# An antibody Fv against a four-helix bundle, one swap at a time

The target was a four-helix bundle protein from a Deltaproteobacteria bacterium, and the sequence used may be just one domain of it. The site lay mainly along its last helix, taking in part of a neighbouring helix and the loop at the C-terminus. All structures and binding outcomes here came from a predictive model, and none was measured in an experiment.

Target sequence: MGLRVMDEIVSLAVDISRVVCETRAHNGELASQLQRAWCQMATNTGEAQLRRGAKGNNRFDDALGEAKETYAALRYAAACQYADIDAELLRRVDGVAAVLYCLARRPQRG

Starting Fv: VH: QVQLQESGPGLVAPSQSLSITCTVSGFSLSDALINWVRQPPGKGLEWLGMILLLGSTSYNSALKSRLSISKDNSKSQVFLKMNSLHTDDTARYYCARMEWFALSYWGQGTTLTVSS VL: DIVLTQSPASLSASVGETVTITCRASGNIDNYLAWYQQKQGKSPQLLVYYANFLADGVPSRFSGSGSGTQYSLKINSLQPEDFGSYYCQHLSLSSSTFGGGTKLEIK

Folding the sequences together gives this model.
């Protein structure tokens, strides 16, 4: 379960890296924001999988916030035509956000 | 307090289109996963589709060509649209909030009758 | 697409009896299975999620079990308020399906 979300994050890394590079040619600040949000999402997810209870859930919530920032930056870059961003990429990032949302609310023994 | 409430036209003719609105309160729609489910009279539950946190959708494969789900976070509303209605689409339509791969909060549903 | 085969379709039992409803998936669903109770004229209510966790407020006489493709809902010591319909569901982020339902009637 947790390994699946990291596998999806890693599989998206090539496309995100390309978009960062293409975006940087037009808007360096947006490119840096996208790169930072994606990296923080991945590291927060990795850390969350190593923790238990509320600390793990808080880290998944942090990762979710970064996934939302990533999505917003991609939408902005797509609207401005800074990079080639298709609906599938956006859908896959939304899917990562949805998994992180669920993991942040993982059931705790009562 | 988490609440979902469906509203729709009640009665429509075959071949027409359906639009049902789910209005939510007690939570931000931008932080929610919403599903649509229907139940024909006297029959079981049928999943129609969902809309994810950031707007992506997925649909029941048998109905995909006729369904569209969208939302307006600022109005706290999720919309279900279905084209080319048949009498078999007569059912109670529910919206529900997903948590941890289950539907934890349900609306009361709204009944659609498709009849000439 | 995952298909859920729920059995039995209907069941009669007396107050105090223990009943088991089963749900079989056409492929491995990794415990992403939920159970719902629906009383006549009401919306479904979540009983069990992730195969064996009870939803808040659900009496402990309900329990879920199973893994892989085979899942069960057990109701110990049936009460009059337990009659109604029961559904299993597999829900992922891309698709979902319900079982056909089990109508539980109290004798």
């Amino acid at each position: 379960m947790g390994l699946r979300v990291m596998d999806e994050i890693v599989s998206l890394a090539v496309d995100i890296s390309r978009v960062v590079c293409e975006t940087r040619a037009h808007n360096g600040e947006l490119a840096s924001q996208l790169q930072r949000a994606w990296c923080q999402m991945a590291t927060n997810t990795g850390e969350a999988q190593l923790r238990r209870g509320a600390k793990g859930n808080n880290r998944f919530d942090d990762a979710l916030g970064e996934a939302k920032e990533t999505y917003a930056a991609l939408r902005y870059a797509a609207a401005c035509q800074y990079a080639d961003i298709d609906a599938e990429l956006l859908r896959r990032v939304d899917g990562v956000a949805a998994v992180l949302y669920c993991l942040a609310r993982r059931p705790q023994r009562g | 307090q988490v609440q979902l409430q469906e509203s729709g036209p009640g009665l429509v003719a075959p071949s027409q289109s359906l639009s049902i609105t789910c209005t939510v309160s007690g939570f931000s729609l931008s932080d929610a996963l919403i599903n649509w489910v229907r139940q024909p009279p006297g029959k079981g539950l049928e999943w129609l589709g969902m809309i994810l946190l950031l707007g992506s959708t997925s649909y029941n494969s048998a109905l995909k060509s006729r369904l569209s789900i969208s939302k307006d976070n600022s109005k706290s509303q999720v919309f279900l649209k279905m084209n080319s209605l048949h009498t078999d689409d007569t059912a109670r339509y529910y919206c529900a909030r997903m948590e941890w791969f289950a539907l934890s909060y349900w609306g009361q549903g709204t009944t659609l009758t498709v009849s000439s | 697409d995952i298909v859920l085969t729920q059995s039995p379709a209907s069941l009669s039992a007396s107050v105090g009896e223990t009943v088991t409803i089963t749900c079989r998936a056409s492929g491995n669903i990794d415990n992403y299975l939920a159970w719902y109770q629906q009383k006549q004229g009401k919306s479904p209510q979540l009983l069990v999620y992730y195969a064996n966790f009870l939803a808040d407020g659900v009496p402990s006489r309900f329990s879920g079990s199973g893994s892989g493709t085979q899942y069960s809902l057990k109701i110990n010591s049936l009460q009059p308020e337990d009659f109604g319909s029961y559904y299993c569901q597999h829900l992922s982020l891309s698709s979902s399906t319900f079982g056909g339902g089990t109508k539980l009637e109290i004798k």

Binder residues carry H: for the heavy chain or L: for the light chain, and residues without a prefix belong to the target. Numbering is sequential along each chain and follows no antibody scheme.

In the starting model, CDR-H2 gathered around Asp94, while CDR-H1 reached Lys68 and Tyr101. CDR-H3 lay over Cys102 and the residues beyond it, and the light chain touched Ala98, Val99 and Pro107. Each mutant was made from, and compared with, the best design at that point, called the parent.

## Glutamine in place of H:Leu54

Putting glutamine in place of H:Leu54, in CDR-H2, was predicted to boost binding. The leucine had packed against Tyr71 and Asp94, with its backbone hydrogen-bonded to both. Glutamine kept the packing and the bond to Asp94 but lost the bond to Tyr71. Elsewhere, L:Phe53 came to rest against Arg109.

These contacts offered no clear reason for the gain, although a longer, flexible side chain may have settled more easily beside Tyr71. This mutant became the parent.

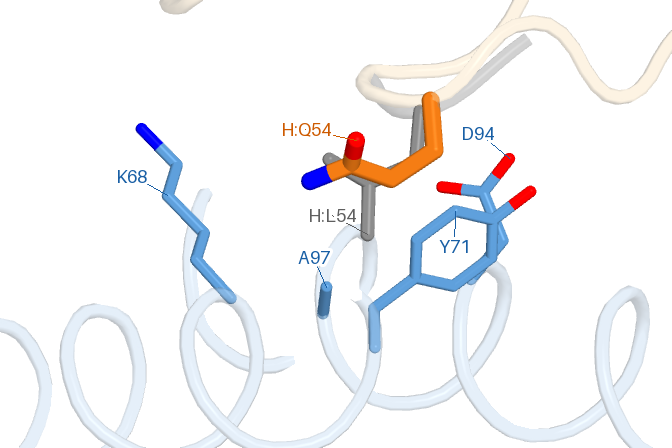
Glutamine (orange) in place of H:Leu54 (gray), with the target's Lys68, Tyr71, Asp94 and Ala97 in blue. These views use one predicted model apiece and draw its polar contacts as dashes; the text counts only contacts that most of the models share.

## Isoleucine in place of L:Leu93

With isoleucine in place of L:Leu93, in CDR-L3, the prediction was a boost in binding. Leucine had rested on Ala98 and Val99, and isoleucine held both while also touching Gly95.

These small, nonpolar residues make a shallow patch on the helix. The two isomers are equally large, but isoleucine branches closer to the backbone, and I suspect that this shape sat better on the patch. The swap was carried forward alongside H:Gln54.

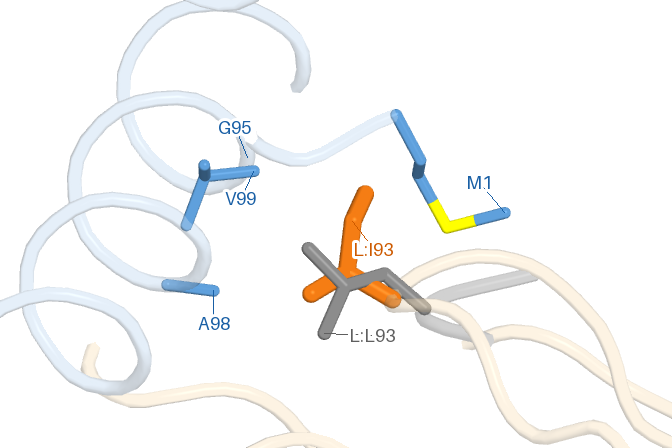
Isoleucine in place of L:Leu93, shown with the target's Met1, Gly95, Ala98 and Val99.

## Phenylalanine in place of L:Ile93

Phenylalanine in place of L:Ile93 was predicted to diminish binding sharply. The ring still lay on Ala98 and Val99, but it left Gly95 and reached Cys102. Meanwhile H:Leu52 came off Ala98, and L:Phe53 came off Arg109.

The ring was probably too bulky for the space, so that accommodating it disturbed the packing of both chains. Isoleucine stayed.

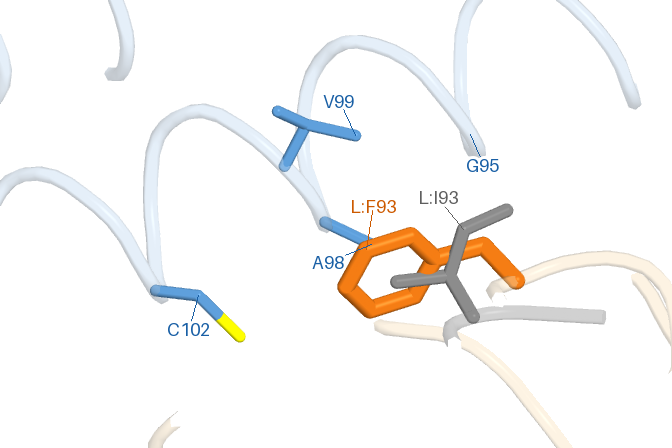
Phenylalanine in place of L:Ile93, with Gly95, Ala98, Val99 and Cys102 of the target.

## Arginine in place of H:Phe101

A large drop in predicted binding followed from arginine in place of H:Phe101, in CDR-H3. The phenylalanine had packed on Cys102. The mutant could not be placed on the target with any confidence, so its contacts could not be read.

One plausible explanation is that a nonpolar contact had been traded for a charge that is costly to bury, on a stretch of target already rich in arginine. The parent was kept.

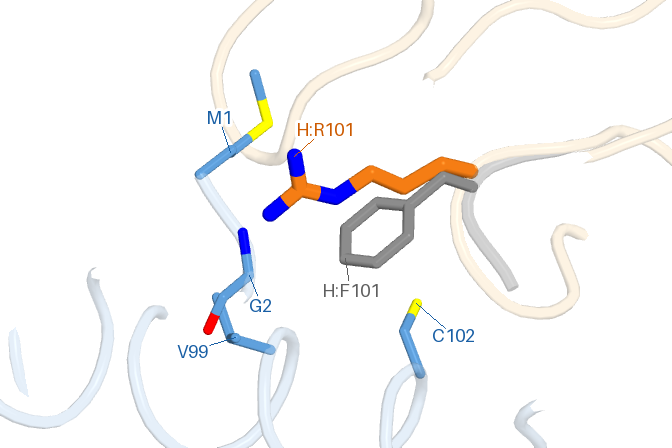
Arginine in place of H:Phe101, laid onto the parent's pose, with the target's Met1, Gly2, Val99 and Cys102.

## Asparagine in place of H:Leu53

Asparagine in place of H:Leu53, in CDR-H2, was predicted to diminish binding greatly. Leucine had fitted against Ala97 and Tyr101, whereas asparagine only grazed those residues, along with Asp94 and Ala98. In the light chain, L:Tyr32 exchanged its packing on Met1 for a hydrogen bond to the backbone of Leu3.

A methyl group and an aromatic ring make a natural seat for leucine, and a small polar amide presumably filled it poorly. The swap was dropped.

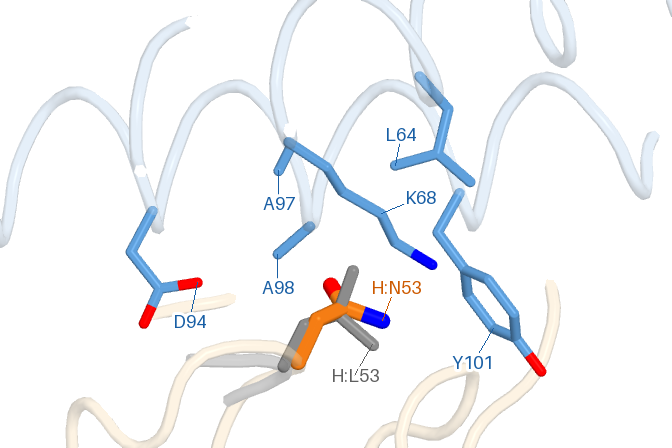
Asparagine in place of H:Leu53, among the target's Leu64, Lys68, Asp94, Ala97, Ala98 and Tyr101.

## Methionine in place of L:Phe53

Predicted binding was essentially unchanged with methionine in place of L:Phe53, in CDR-L2. The ring had lain against Pro107 and Arg109 in the target's terminal loop, and methionine retained only Arg109. L:Tyr32 again lost touch with Met1.

Giving up the proline contact cost nothing evident, which suggested that this edge of the interface did not need a ring. With no gain, the parent stood.

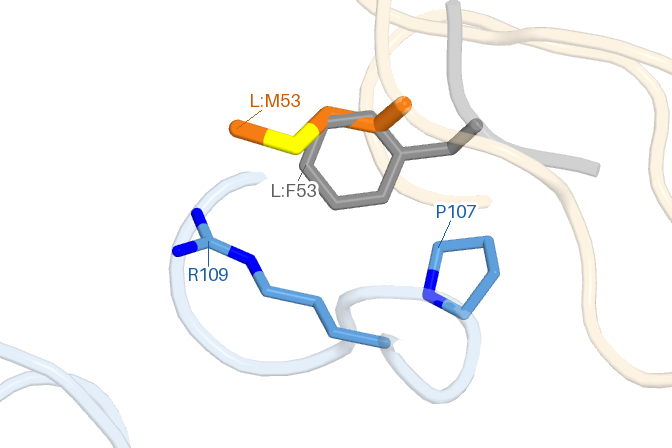
Methionine in place of L:Phe53, beside the target's Pro107 and Arg109.

## Glutamine in place of H:Ser56

The mutant with glutamine in place of H:Ser56, in CDR-H2, was predicted to diminish binding. Serine had packed on Arg91 and Asp94, hydrogen-bonding to the aspartate through both its backbone and its hydroxyl. Glutamine kept the packing and the backbone bond, and it added contact with Leu90, but its side chain bonded to Tyr71 instead.

The longer side chain seemed to overshoot Asp94, and its new partners apparently did not repay the loss of a short bond to a charged group. Serine was retained.

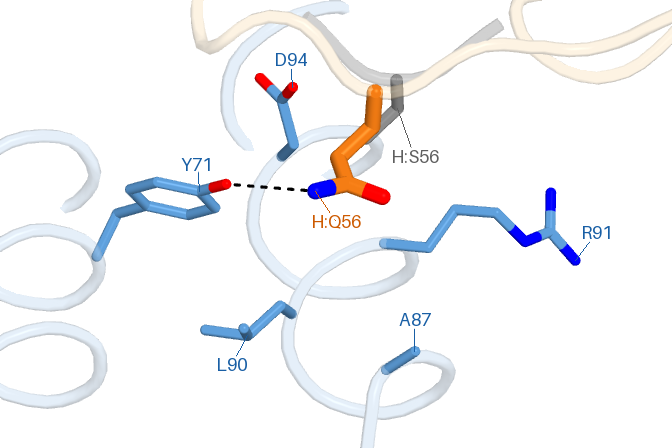
Glutamine in place of H:Ser56, with the target's Tyr71, Ala87, Leu90, Arg91 and Asp94.

## Alanine in place of H:Leu52

Alanine in place of H:Leu52, also in CDR-H2, diminished binding in the prediction. Leucine had covered Asp94 and Ala98, a turn apart on the helix, and alanine scarcely reached either. The contact between L:Tyr32 and Met1 was also absent.

Where the target offers only a small residue such as Ala98, the binder has to supply the bulk, and trimming the leucine probably left a gap. The mutant was set aside.

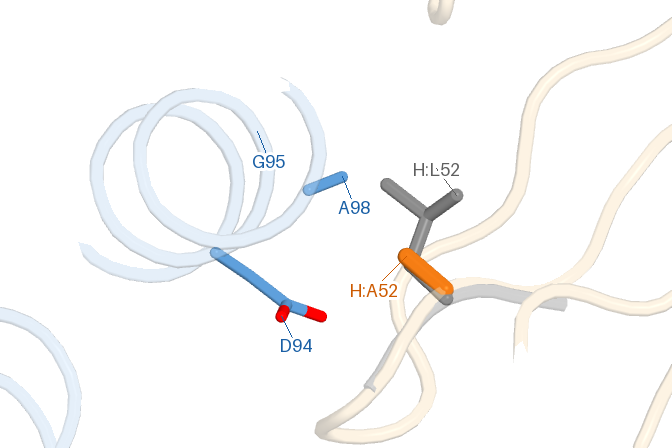
Alanine in place of H:Leu52, facing the target's Asp94, Gly95 and Ala98.

## Tyrosine in place of L:Phe53

Tyrosine in place of L:Phe53 was predicted to leave binding about where it was. It preserved the packing on Pro107 and Arg109 and added a hydrogen bond to Arg109. Elsewhere, H:Arg97 came close to Arg105, bringing like charges together.

The new bond may have been worth little at the target's tail, where water can compete for it, or the repulsion may have offset it. Together with the methionine result, this pointed to a tolerant position. Phenylalanine remained.

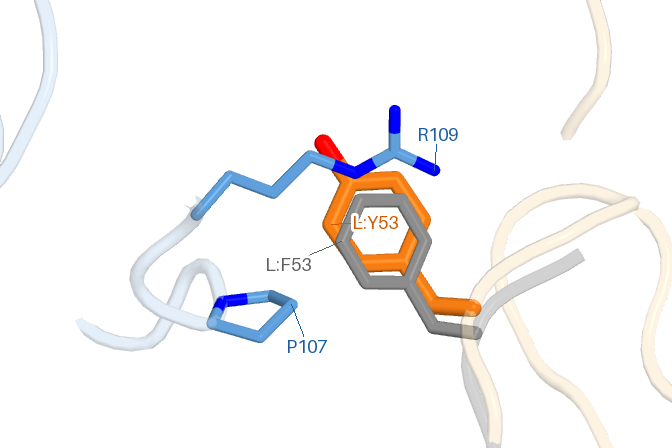
Tyrosine in place of L:Phe53, next to Pro107 and Arg109 of the target.

## Glutamate in place of H:Ser56

Binding was predicted to diminish with glutamate in place of H:Ser56. Much like glutamine, it kept the backbone bond to Asp94, lost serine's side-chain bond to that residue and bonded to Tyr71 instead. It packed on Tyr71, Leu90, Arg91 and Asp94, while L:Tyr32 left Met1.

A negative charge beside Asp94 was unlikely to help, but neutral glutamine had also lost ground. The simpler inference was that both were too long to do the hydroxyl's job. The parent kept its serine.

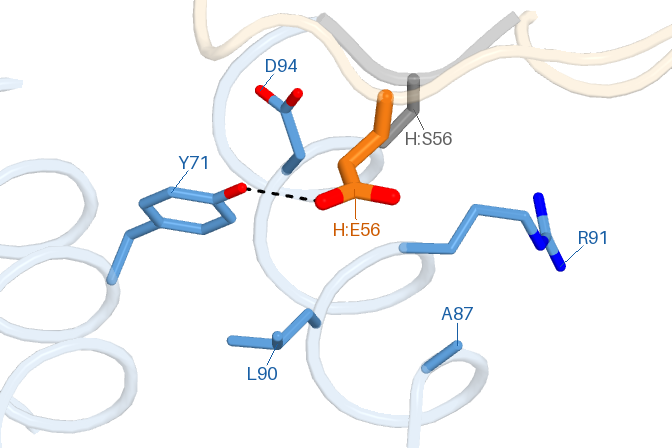
Glutamate in place of H:Ser56, shown with Tyr71, Ala87, Leu90, Arg91 and Asp94 of the target.

## Valine in place of L:Ile93

Valine in place of L:Ile93 made no appreciable difference to predicted binding. The shorter side chain stayed on Ala98 and Val99 but no longer reached Gly95, and L:Phe53 slipped off Arg109.

The Gly95 contact was therefore unlikely to explain isoleucine's earlier advantage over leucine. What valine and isoleucine share is a compact shape branched at the beta carbon, which seemed the better explanation. Isoleucine stayed in the parent.

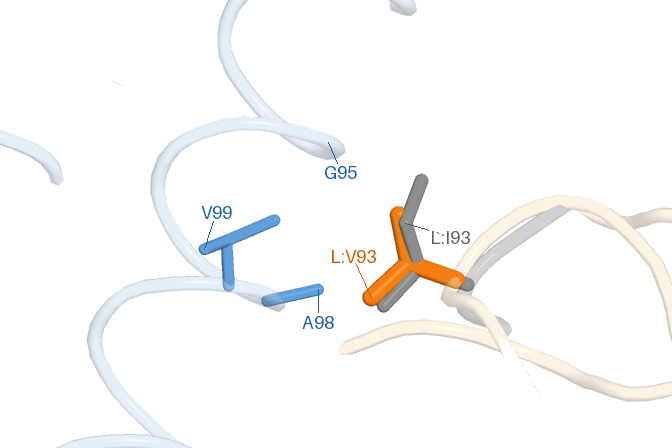
Valine in place of L:Ile93, over the target's Gly95, Ala98 and Val99.

## Tyrosine in place of H:Asp31

In CDR-H1, tyrosine in place of H:Asp31 was predicted to diminish binding. The aspartate had formed a salt bridge with Lys68, which tyrosine replaced with simple packing. The backbone hydrogen bond to Tyr101 survived, and the backbone of H:Ser30 picked up a bond to Lys68.

Neither neutral contact appeared to make up for the charge pair, suggesting that the lysine was better served by an acidic partner. This swap was not kept.

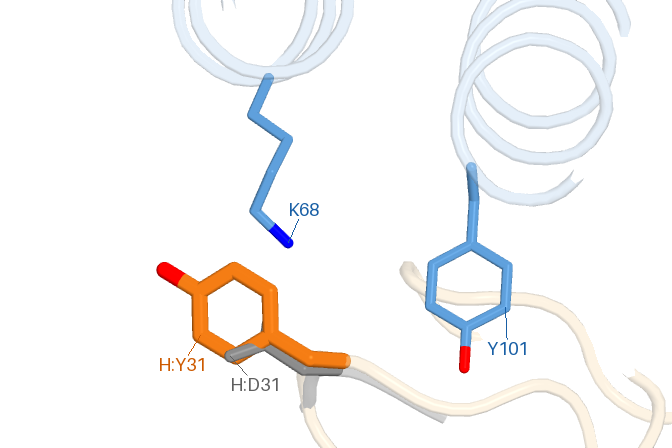
Tyrosine in place of H:Asp31, with the target's Lys68 and Tyr101.

## Serine in place of L:Asn52

With serine in place of L:Asn52, in CDR-L2, predicted binding held steady. Both side chains merely brushed Arg109. In CDR-H3, H:Glu99 packed against Arg105 and H:Arg97 approached the same positive charge, while L:Tyr32 lost its contact with Met1.

Exchanging one small polar residue for another at the rim presumably changed little, and the shifts elsewhere had no evident net effect. The parent was unchanged.

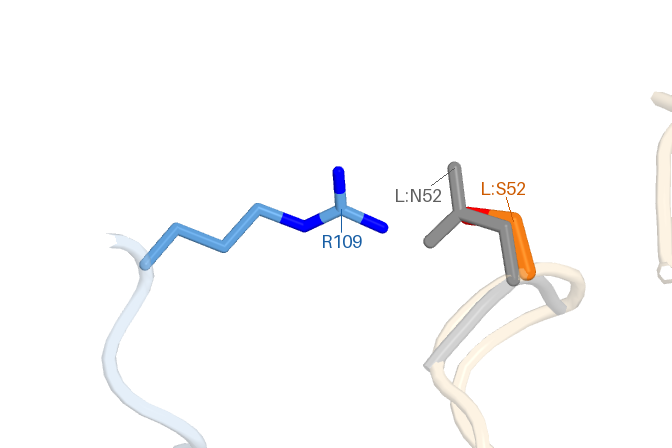
Serine in place of L:Asn52, near the target's Arg109.

## Alanine in place of H:Ser58

The prediction for alanine in place of H:Ser58 was much the same binding as the parent's. Although this position belongs to CDR-H2, neither residue made a lasting contact with the target.

The hydroxyl apparently mattered neither to the interface nor to holding the loop in shape. The swap was not carried forward.

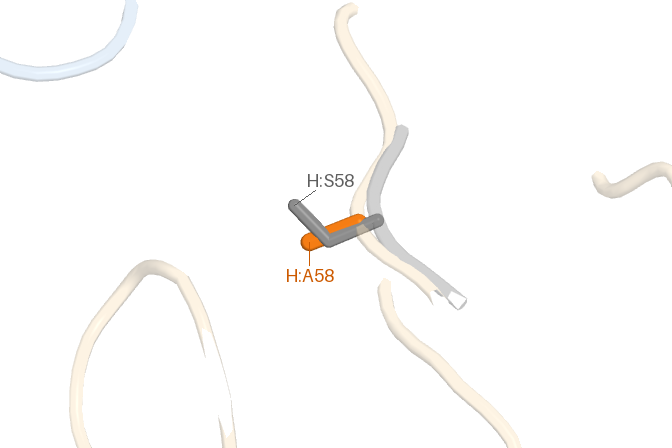
Alanine in place of H:Ser58, with no target residue near enough to be drawn.

## Phenylalanine in place of H:Gln54

Phenylalanine in place of H:Gln54 was predicted to boost binding. It retained glutamine's packing on Tyr71 and Asp94, as well as the backbone bond to Asp94, and it extended to Lys68 and Ala97. The contact of L:Tyr32 with Met1 disappeared here too, so that contact was a poor guide to outcome.

The ring spanned both helices, lying against the tyrosine, the lysine and the alanine's methyl group. Since glutamine had outdone leucine, hydrophobicity alone could not explain the series, and reach and shape probably mattered more. This mutant became the new parent.

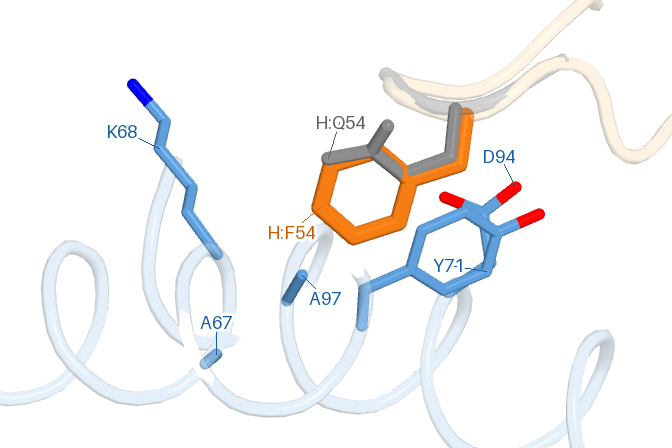
Phenylalanine in place of H:Gln54, among the target's Ala67, Lys68, Tyr71, Asp94 and Ala97.

## Valine in place of L:Ile93, alongside H:Phe54

Tried on the new parent, valine in place of L:Ile93 again left predicted binding level. In this background both isoleucine and valine packed on Ala98 and Val99, without Gly95. In the mutant, H:Met98 also touched Cys102.

The repeat supported the idea that either beta-branched residue suited this patch. Isoleucine was retained.

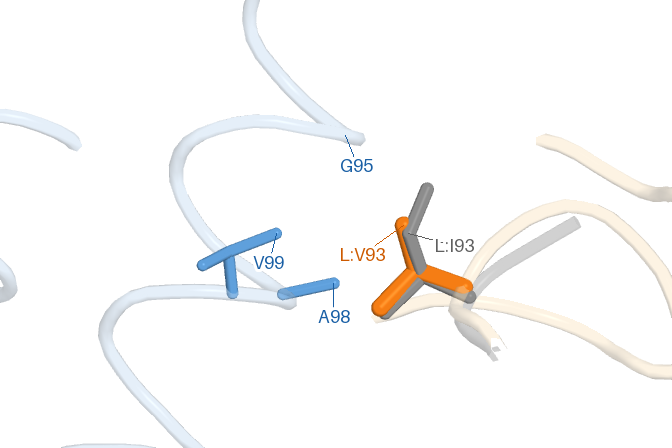
Valine in place of L:Ile93 in the H:Phe54 parent, with the target's Gly95, Ala98 and Val99.

## Tyrosine in place of H:Leu53

Tyrosine in place of H:Leu53 was predicted to diminish binding severely. It kept leucine's packing on Ala97 and Tyr101 and the backbone bond to Asp94, and it stretched on to Leu64 and Lys68. H:Met98 gained contact with Cys102, as did H:Trp100 with Leu103. However, H:Phe54 lost Ala97, and H:Asp31 lost its backbone bond to Tyr101.

The large ring seemed to win its contacts by crowding its neighbours. Taken with the asparagine result, this suggested a seat that needed a nonpolar side chain of about leucine's size. Leucine stayed.

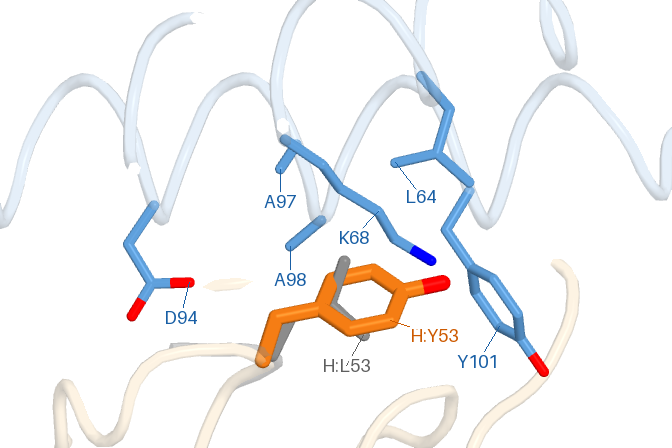
Tyrosine in place of H:Leu53, with Leu64, Lys68, Asp94, Ala97, Ala98 and Tyr101 of the target.

## The resulting Fv

The best design carried phenylalanine in place of H:Leu54, reached by way of glutamine, and isoleucine in place of L:Leu93. It was predicted to bind far better than the starting Fv, and its interface was modelled with confidence.

Final Fv: VH: QVQLQESGPGLVAPSQSLSITCTVSGFSLSDALINWVRQPPGKGLEWLGMILLFGSTSYNSALKSRLSISKDNSKSQVFLKMNSLHTDDTARYYCARMEWFALSYWGQGTTLTVSS VL: DIVLTQSPASLSASVGETVTITCRASGNIDNYLAWYQQKQGKSPQLLVYYANFLADGVPSRFSGSGSGTQYSLKINSLQPEDFGSYYCQHLSISSSTFGGGTKLEIK

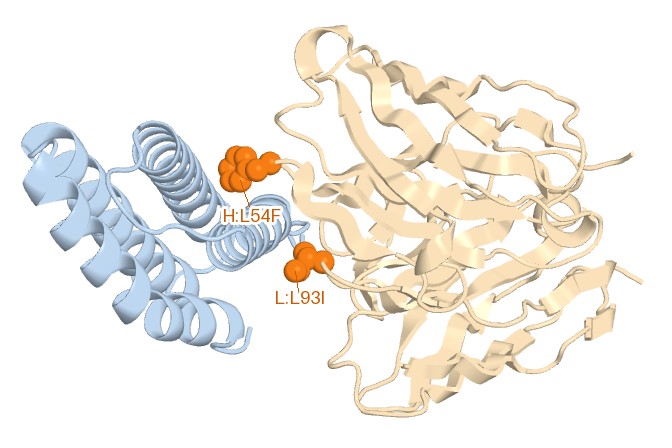
The whole final complex, with the target in pale blue, the binder in pale orange and the side chains that differ from the start as orange spheres.

## What this target wants from a binder

The predictions favored close, well-sized packing along the helix from Asp94 to Cys102, with CDR-H2 doing much of the work. They preferred leucine at H:52, over Asp94 and Ala98, and leucine at H:53, against Ala97 and Tyr101. Of the residues tried at H:54, phenylalanine did best, bridging to Lys68 and Tyr71. A compact, beta-branched isoleucine or valine suited L:93, and phenylalanine at H:101 was much preferred to arginine over Cys102. H:Leu33 and H:Trp100 also packed on this helix but were never varied.

Among polar contacts, the predictions favored a short hydrogen-bond donor at H:56 for Asp94, which the CDR-H2 backbone also gripped, and an acid at H:31 for Lys68. The peripheral positions L:52, L:53 and H:58 tolerated the swaps tried but gained nothing from them.

The swaps to avoid, on these predictions, were rings at H:53 or L:93, a small polar residue at H:53, a positive charge at H:101, long side chains at H:56, trimming H:52 and giving up the acid at H:31. Extra contacts did not pay when they displaced ones that already fitted well.